Side-chain swaps in a minibinder against a Nudix hydrolase domain

The target was a Nudix hydrolase domain-containing protein from the Terrabacteria group.

Target sequence: MKLLQEIKNYQPCNQQEACDRARMLDYMAHHPDYLSRENQTAHFSASIWTINKARTKTLMVYHNIYDSWSWIGGHADGIEDLRAVALRELQEETGVRHAVLVRPDIFSLEILTVDGHIKNGNYVSSHLHMNVTYLAEADENEALLVNENENQAVQWWSFEDALKVPKEPWFVTWIYKKLIEKVLVDKVQAQK

Starting binder sequence: GKEKEKEIIRLINLIQKAYLWIVFLYDLINDDDDDDDDDEDNRKIIKLLISFMIKNIKKLKKL

The predicted pose of the binder on its target:
Amino acid sequence: MKLLQEIKNYQPCNQQEACDRARMLDYMAHHPDYLSRENQTAHFSASIWTINKARTKTLMVYHNIYDSWSWIGGHADGIEDLRAVALRELQEETGVRHAVLVRPDIFSLEILTVDGHIKNGNYVSSHLHMNVTYLAEADENEALLVNENENQAVQWWSFEDALKVPKEPWFVTWIYKKLIEKVLVDKVQAQK
Amino acid sequence: GKEKEKEIIRLINLIQKAYLWIVFLYDLINDDDDDDDDDEDNRKIIKLLISFMIKNIKKLKKL
């Protein structure tokens, strides 16, 4: 299914998602470069909320640039299949090779602000990530590898600690809480 | 000192974020699409972001 149709079919869980879904659809209709970083204002990214089998822990990375524990993701860079992007980023950043998407559809969506920063000696101006998040399950006992080019550490965190260890309060309040709540609701429904 | 520099950087980031969202939302409104409820929400948010940006510019000027 094409990305546009996936976003059209997505059912927002709150006002943040309803507003951001509408903005993504409008932007895509008028900006054909929405998958490319050549669009210096806004472009798509994919993230992957990775949980253990018991659905009590999530996998996070400590980003060198952001100096914070964060979820896993990366740029679309022209690739429309954002599921493939998300799974690739998970493997590249953590070494996890055997993650399975819990379902094929988008789990959450959000427009994220990326602060201006220095990357490889070059200034990167602030821009927006039109982000879709997929939900994956992985074995918490699978060996982890740190991609030291981008991260200092990779670690499983309980859902409680995942809300405490990040240094970016906005992500905790608006993103990680949402993701954890949606996982817990999904767990109850799956057990029925 | 270093605390003043940290506050300057923090304020600049806040102002830049507000500007980025203003540009993004304004672009959505100015497309030749039909006027709808999302456009009204975007205009309201732009107004709040402009006020927020001005407030933080004033703070920055005092440093």

Every structure and every effect on binding described here came from computation, not from experiment.

The first design, D38L + D41K, was expected to strengthen the complex. In the binder's second helix, Asp38 had only grazed target Ala22, whereas Leu38 lay against both Cys19 and Ala22. Lys41 brushed target Gln15 and Cys19, where Asp41 had made no lasting contact. This small nonpolar patch probably suited leucine better than a carboxylate, although the swaps were not tested separately. The design became the baseline.

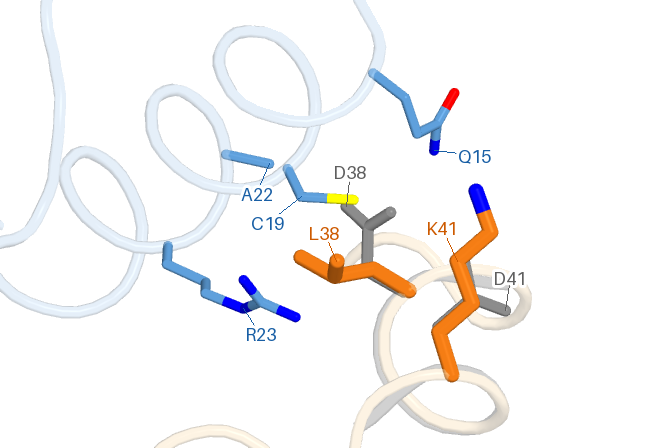
D38L + D41K near target Gln15, Cys19, Ala22 and Arg23, with old side chains in gray, new ones in orange and target residues in blue. The close-ups each come from a single predicted structure, whose polar contacts are dashed; the text follows the consensus of the predictions, so the two can differ.

After Q16E + L28D + L38D + K41A, the predicted interface was far less stable, and the binder could not be placed reliably. Leu28, in its first helix, had rested against target Arg23, Asp26 and Tyr27, and Leu38 against Cys19 and Ala22. Exchanging both for aspartate plausibly cost nonpolar contact and brought negative charge toward Asp26. The baseline was kept.

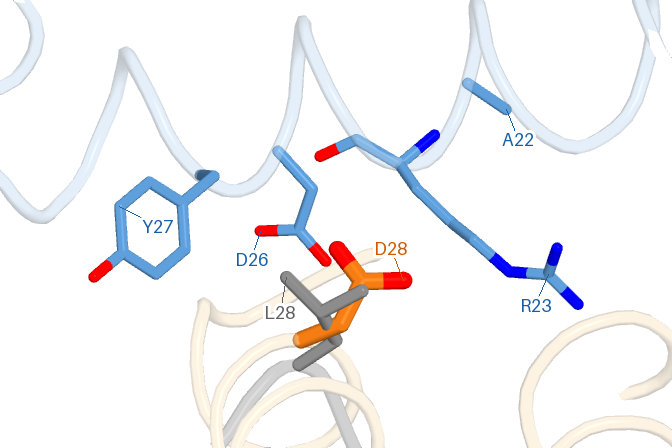
L28D laid onto the earlier pose, beside target Ala22, Arg23, Asp26 and Tyr27.

With K17N + I45D, predicted binding rose sharply. Binder Lys17 had formed a salt bridge with target Asp115. The shorter Asn17 kept its contact with Thr113 and hydrogen-bonded to both Asp115 and Ser126. In the second helix, Ile45 had scarcely reached target Arg23, but Asp45 formed a salt bridge with it. Either gain in polar complementarity could have helped, and both swaps entered the baseline.

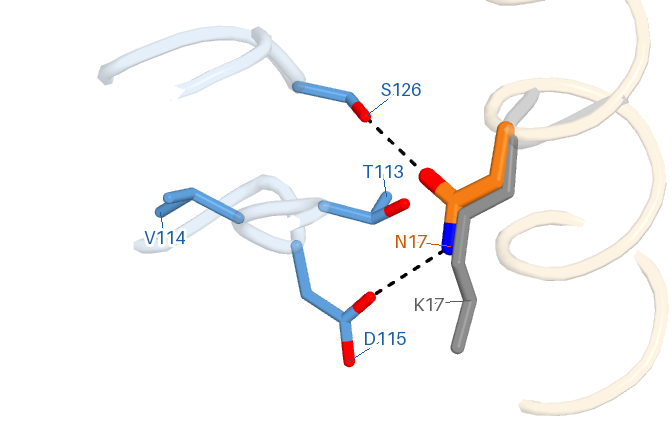
K17N beside target Thr113, Val114, Asp115 and Ser126.

The model suggested that D31N + D32A greatly hindered recognition. Binder Asn31 stayed against target His30 and removed a like-charge pairing with Asp26, but lost the hydrogen bond to His30. Ala32, in the binder's loop, only skimmed the target. Farther away, binder Asn42 and Asp45 both lost their bonds to target Arg23, hinting that the second helix had shifted. Neither swap was kept.

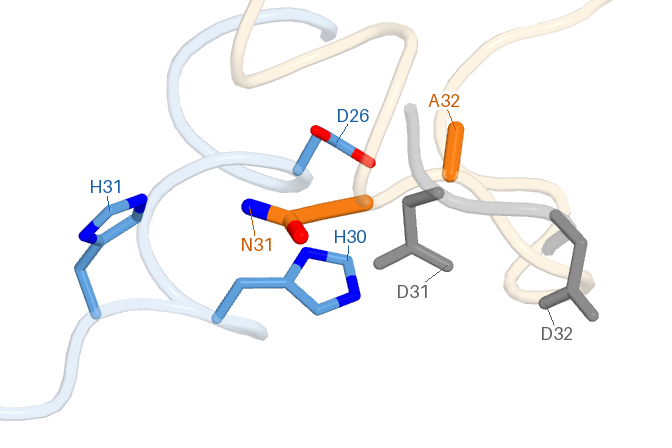
D31N + D32A near target Asp26, His30 and His31.

N17K + D32A was expected to weaken the complex greatly and was set aside. Binder Lys17 regained its salt bridge to target Asp115 at the cost of asparagine's hydrogen bonds, and binder Asp27 lost its bond to target His31. Position 32 made no lasting contact with either side chain, yet D32A had now appeared in two much poorer designs, so an indirect role for the loop aspartate was possible.

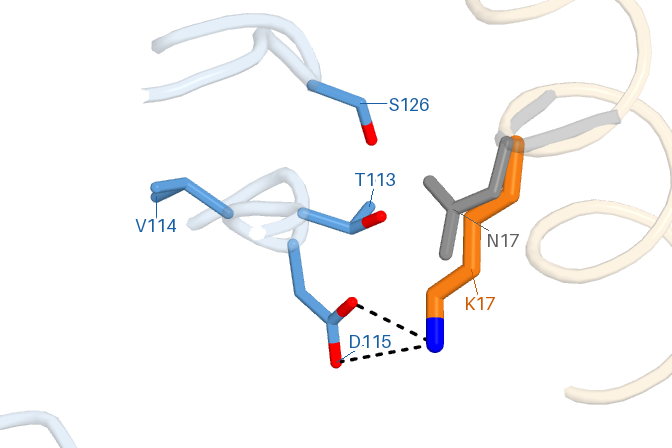
N17K beside target Thr113, Val114, Asp115 and Ser126.

The modelled interface after N13D + D27E was far less stable, with no dependable binding geometry. Binder Asn13 had lain at the edge of target Asp115, where a new negative charge might be repelled. Binder Asp27 had hydrogen-bonded to target His31, and the longer glutamate may have fitted less well. The baseline stood.

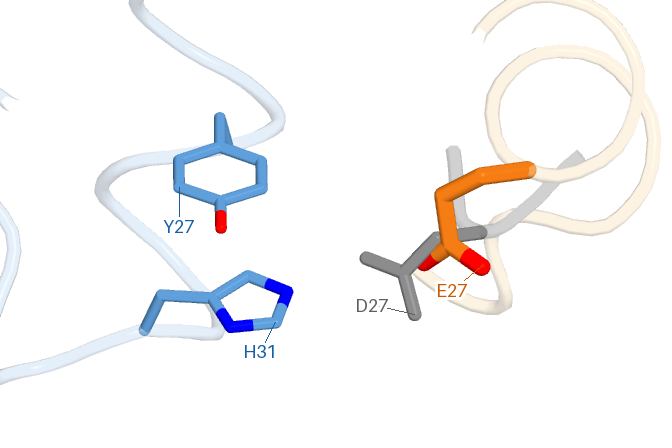
D27E laid onto the earlier pose, near target Tyr27 and His31.

On making L25H + L38D, predicted binding fell steeply, and the binder adopted a different pose. Leu25 had leaned on target Arg23 and Leu38 on Ala22. Now binder His25 only brushed target Asp20, Arg23 and Ile111, while Asp38 grazed Gln15. The leucines had probably helped to seat the two helices, and both were retained.

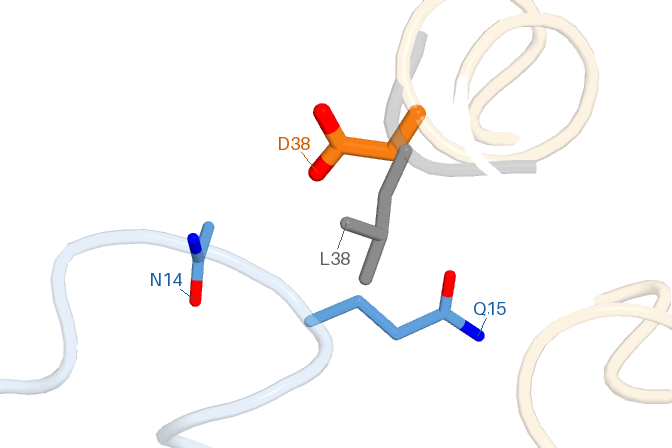
L38D near target Asn14 and Gln15, with the old binder laid onto the new pose.

The model suggested that L14E + L20V + D31N + L48S enhanced recognition. The smaller binder Val20 kept leucine's contacts with target Thr41, Ser126, His127 and Leu128. Asn31 stayed against target His30, giving up a hydrogen bond but also the like charge near Asp26. Positions 14 and 48 had no lasting target contact before or after. Elsewhere, binder Gln16 gained a hydrogen bond to target Tyr123, and Phe24 reached Arg23. No single swap could be credited, but D31N was evidently tolerable, which cast further suspicion on D32A. This became the baseline.

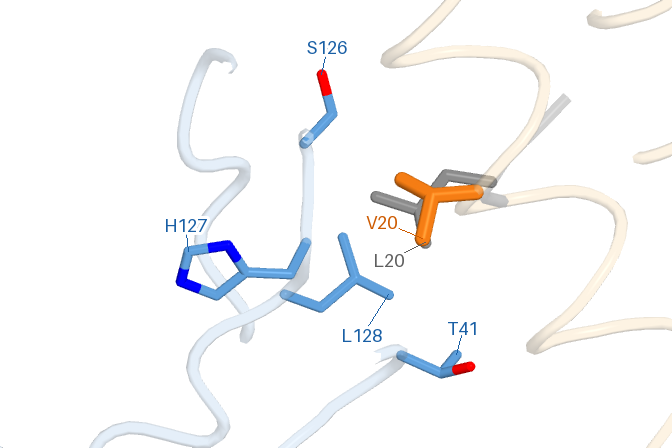
L20V among target Thr41, Ser126, His127 and Leu128.

Q16E + D27N was expected to weaken the complex severely, and no trustworthy pose emerged. Binder Gln16 had hydrogen-bonded to target Tyr123, and Asp27 to His31. Both swaps nearly preserved shape while altering charge and hydrogen-bond donors, suggesting that shape alone was insufficient at one or both sites. They were dropped.

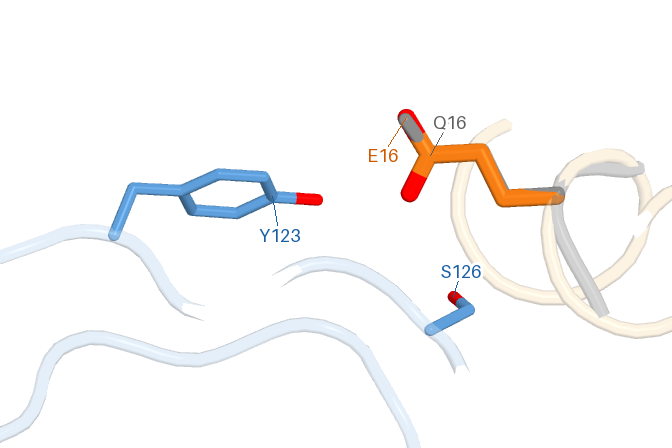
Q16E laid onto the earlier pose, near target Tyr123 and Ser126.

After L28Q + N31D, the computed interface was much less stable. Binder Gln28 hydrogen-bonded to the backbone of target Arg23 but lost leucine's contact with Tyr27, while Asp31 restored the like charge near target Asp26. The new bond apparently did not repay the lost nonpolar contact and added repulsion, and the baseline remained.

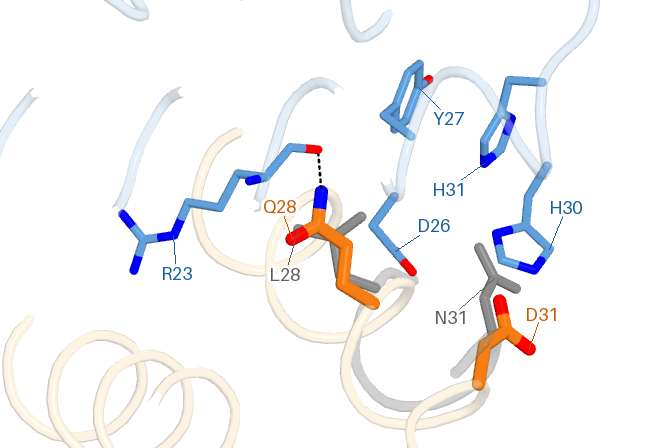
L28Q + N31D beside target Arg23, Asp26, Tyr27, His30 and His31.

With N31V + D45G, predicted binding went down. Binder Val31 lay against target His30 as asparagine had, but Gly45 could not form the salt bridge to Arg23. That loss, perhaps compounded by glycine's tendency to loosen a helix, was the likelier cause. Neither swap was carried forward.

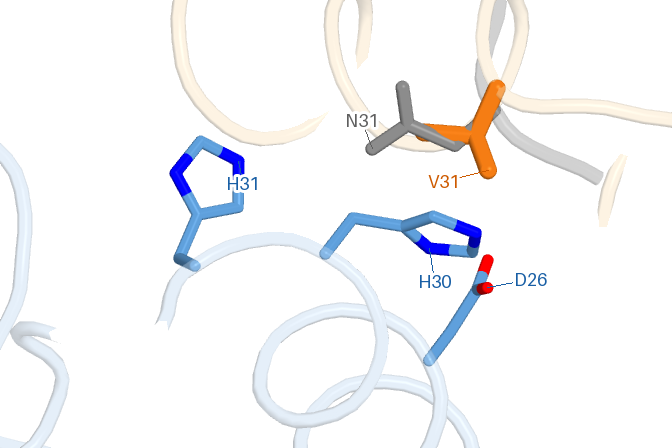
N31V near target Asp26, His30 and His31.

The model suggested that D27E + L28W strongly hindered recognition, so the baseline was unchanged. Binder Glu27 still hydrogen-bonded to target His31 but no longer lay snugly against it. Trp28 touched target Asp26, losing leucine's contacts with Arg23 and Tyr27. The indole was probably too bulky for the site.

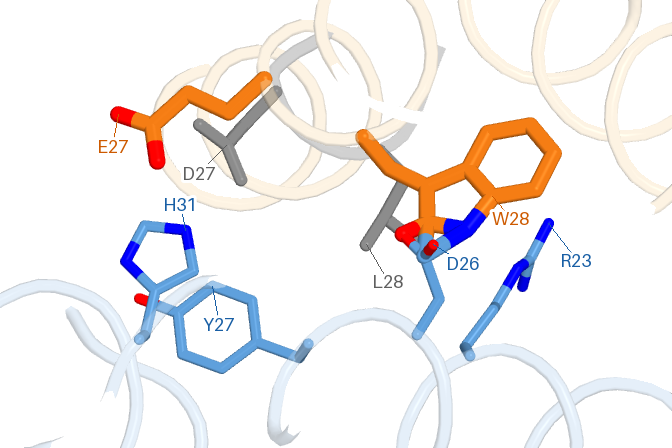
D27E + L28W beside target Arg23, Asp26, Tyr27 and His31.

K41T + N42Y was expected to weaken the complex and was not adopted. Binder Thr41 lost lysine's contact with target Cys19, and Tyr42 hydrogen-bonded to target Asp26 where asparagine had bonded to Arg23. Binder Trp21 gained contact with Arg23, but Val20, Leu25 and Leu38 each lost a partner, suggesting a disturbed fit along both helices.

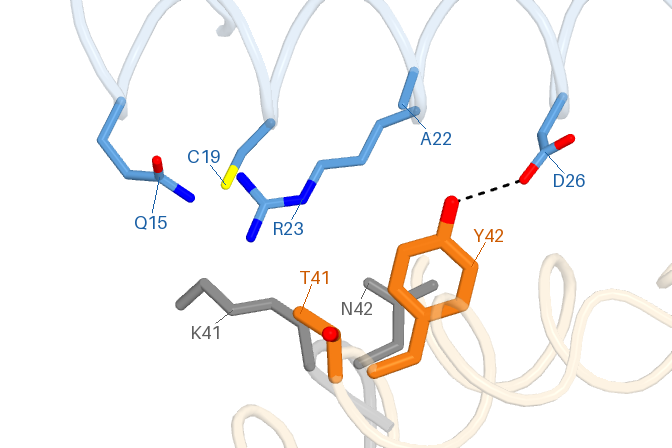
K41T + N42Y near target Gln15, Cys19, Ala22, Arg23 and Asp26.

The predicted interface after F24R + K41Q was far less stable, and the binder's position became uncertain. Phe24 had nestled among target Arg23, Tyr27, Thr41, Ala42, Ile111 and Leu128. Putting a positive charge into this largely nonpolar pocket, beside another arginine, probably mattered more than altering the binder's contact with target Cys19. Both swaps were discarded.

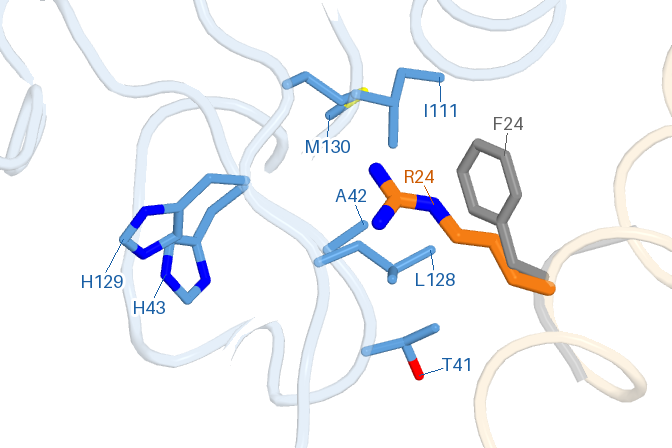
F24R laid onto the earlier pose, among target residues including Thr41, Ala42, Ile111 and Leu128.

On making N17M + W21S + V23N + L28G, predicted binding dropped sharply and no convincing pose remained. Methionine could not reproduce the hydrogen bonds of binder Asn17. Serine removed the Trp21 ring, which had covered target Ile111 and Leu128 and hydrogen-bonded to Thr113, and glycine removed the Leu28 side chain. Binder Val23 had been only marginally involved. The losses could not be separated, and the baseline held.

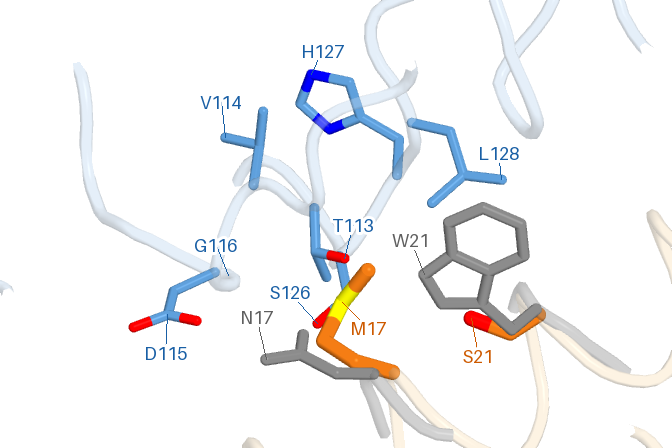
N17M + W21S laid onto the earlier pose, near target residues including Thr113, Asp115, Ser126 and Leu128.

The model suggested that L28M + N31H left recognition about the same. Binder Met28 preserved leucine's contacts with target Arg23, Asp26 and Tyr27, as suited a flexible nonpolar chain of similar size. His31 of the binder stayed against target His30 and added hydrogen bonds to it and Asp26, without a net benefit. The baseline was retained.

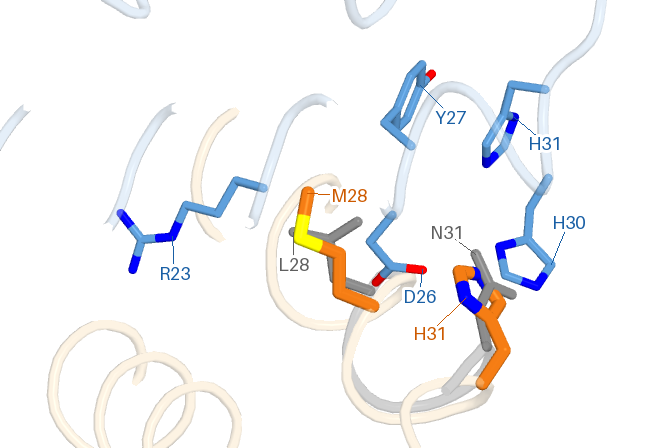
L28M + N31H beside target Arg23, Asp26, Tyr27, His30 and His31.

The best design therefore carried L14E + K17N + L20V + D31N + D38L + D41K + I45D + L48S. It was predicted to bind far better than the starting design, through a confidently modelled interface.

Final binder sequence: GKEKEKEIIRLINEIQNAYVWIVFLYDLINNDDDDDDLDEKNRKDIKSLISFMIKNIKKLKKL

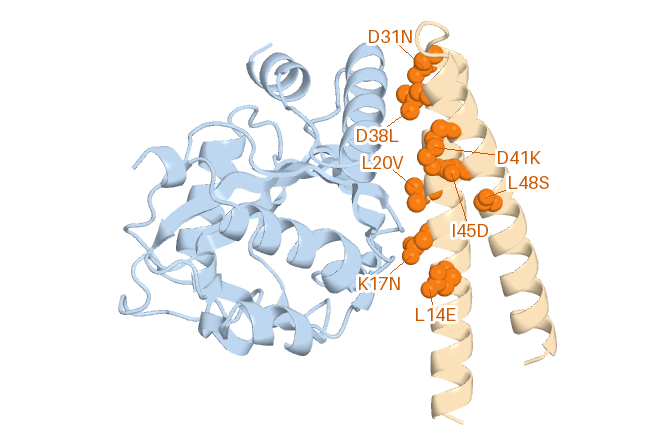
The final complex, with the target in pale blue, the binder in pale orange and side chains that differ from the start as orange spheres.

Taken together, and allowing that swaps always came in groups, the predictions favored a nonpolar center on the binder's first helix. Phe24 filled the pocket around target Tyr27, Ala42 and Ile111, Trp21 covered Ile111 and Leu128, and Val20 sat beside Leu128. Leu25 met target Arg23, and position 28 suited leucine or methionine against Arg23 and Tyr27.

Around this center they favored well-matched polar groups: binder Gln16 for target Tyr123, Asn17 for Asp115 and Ser126, Asp27 for His31, and an uncharged residue such as asparagine at position 31 beside His30. On the second helix, they favored Leu38 and Lys41 over target Ala22 and Cys19, with Asn42 and Asp45 engaging Arg23. They disfavored charged or polar replacements for the nonpolar anchors, a bulky ring at position 28, added negative charge near target Asp26 and, less certainly, loss of the binder's loop Asp32.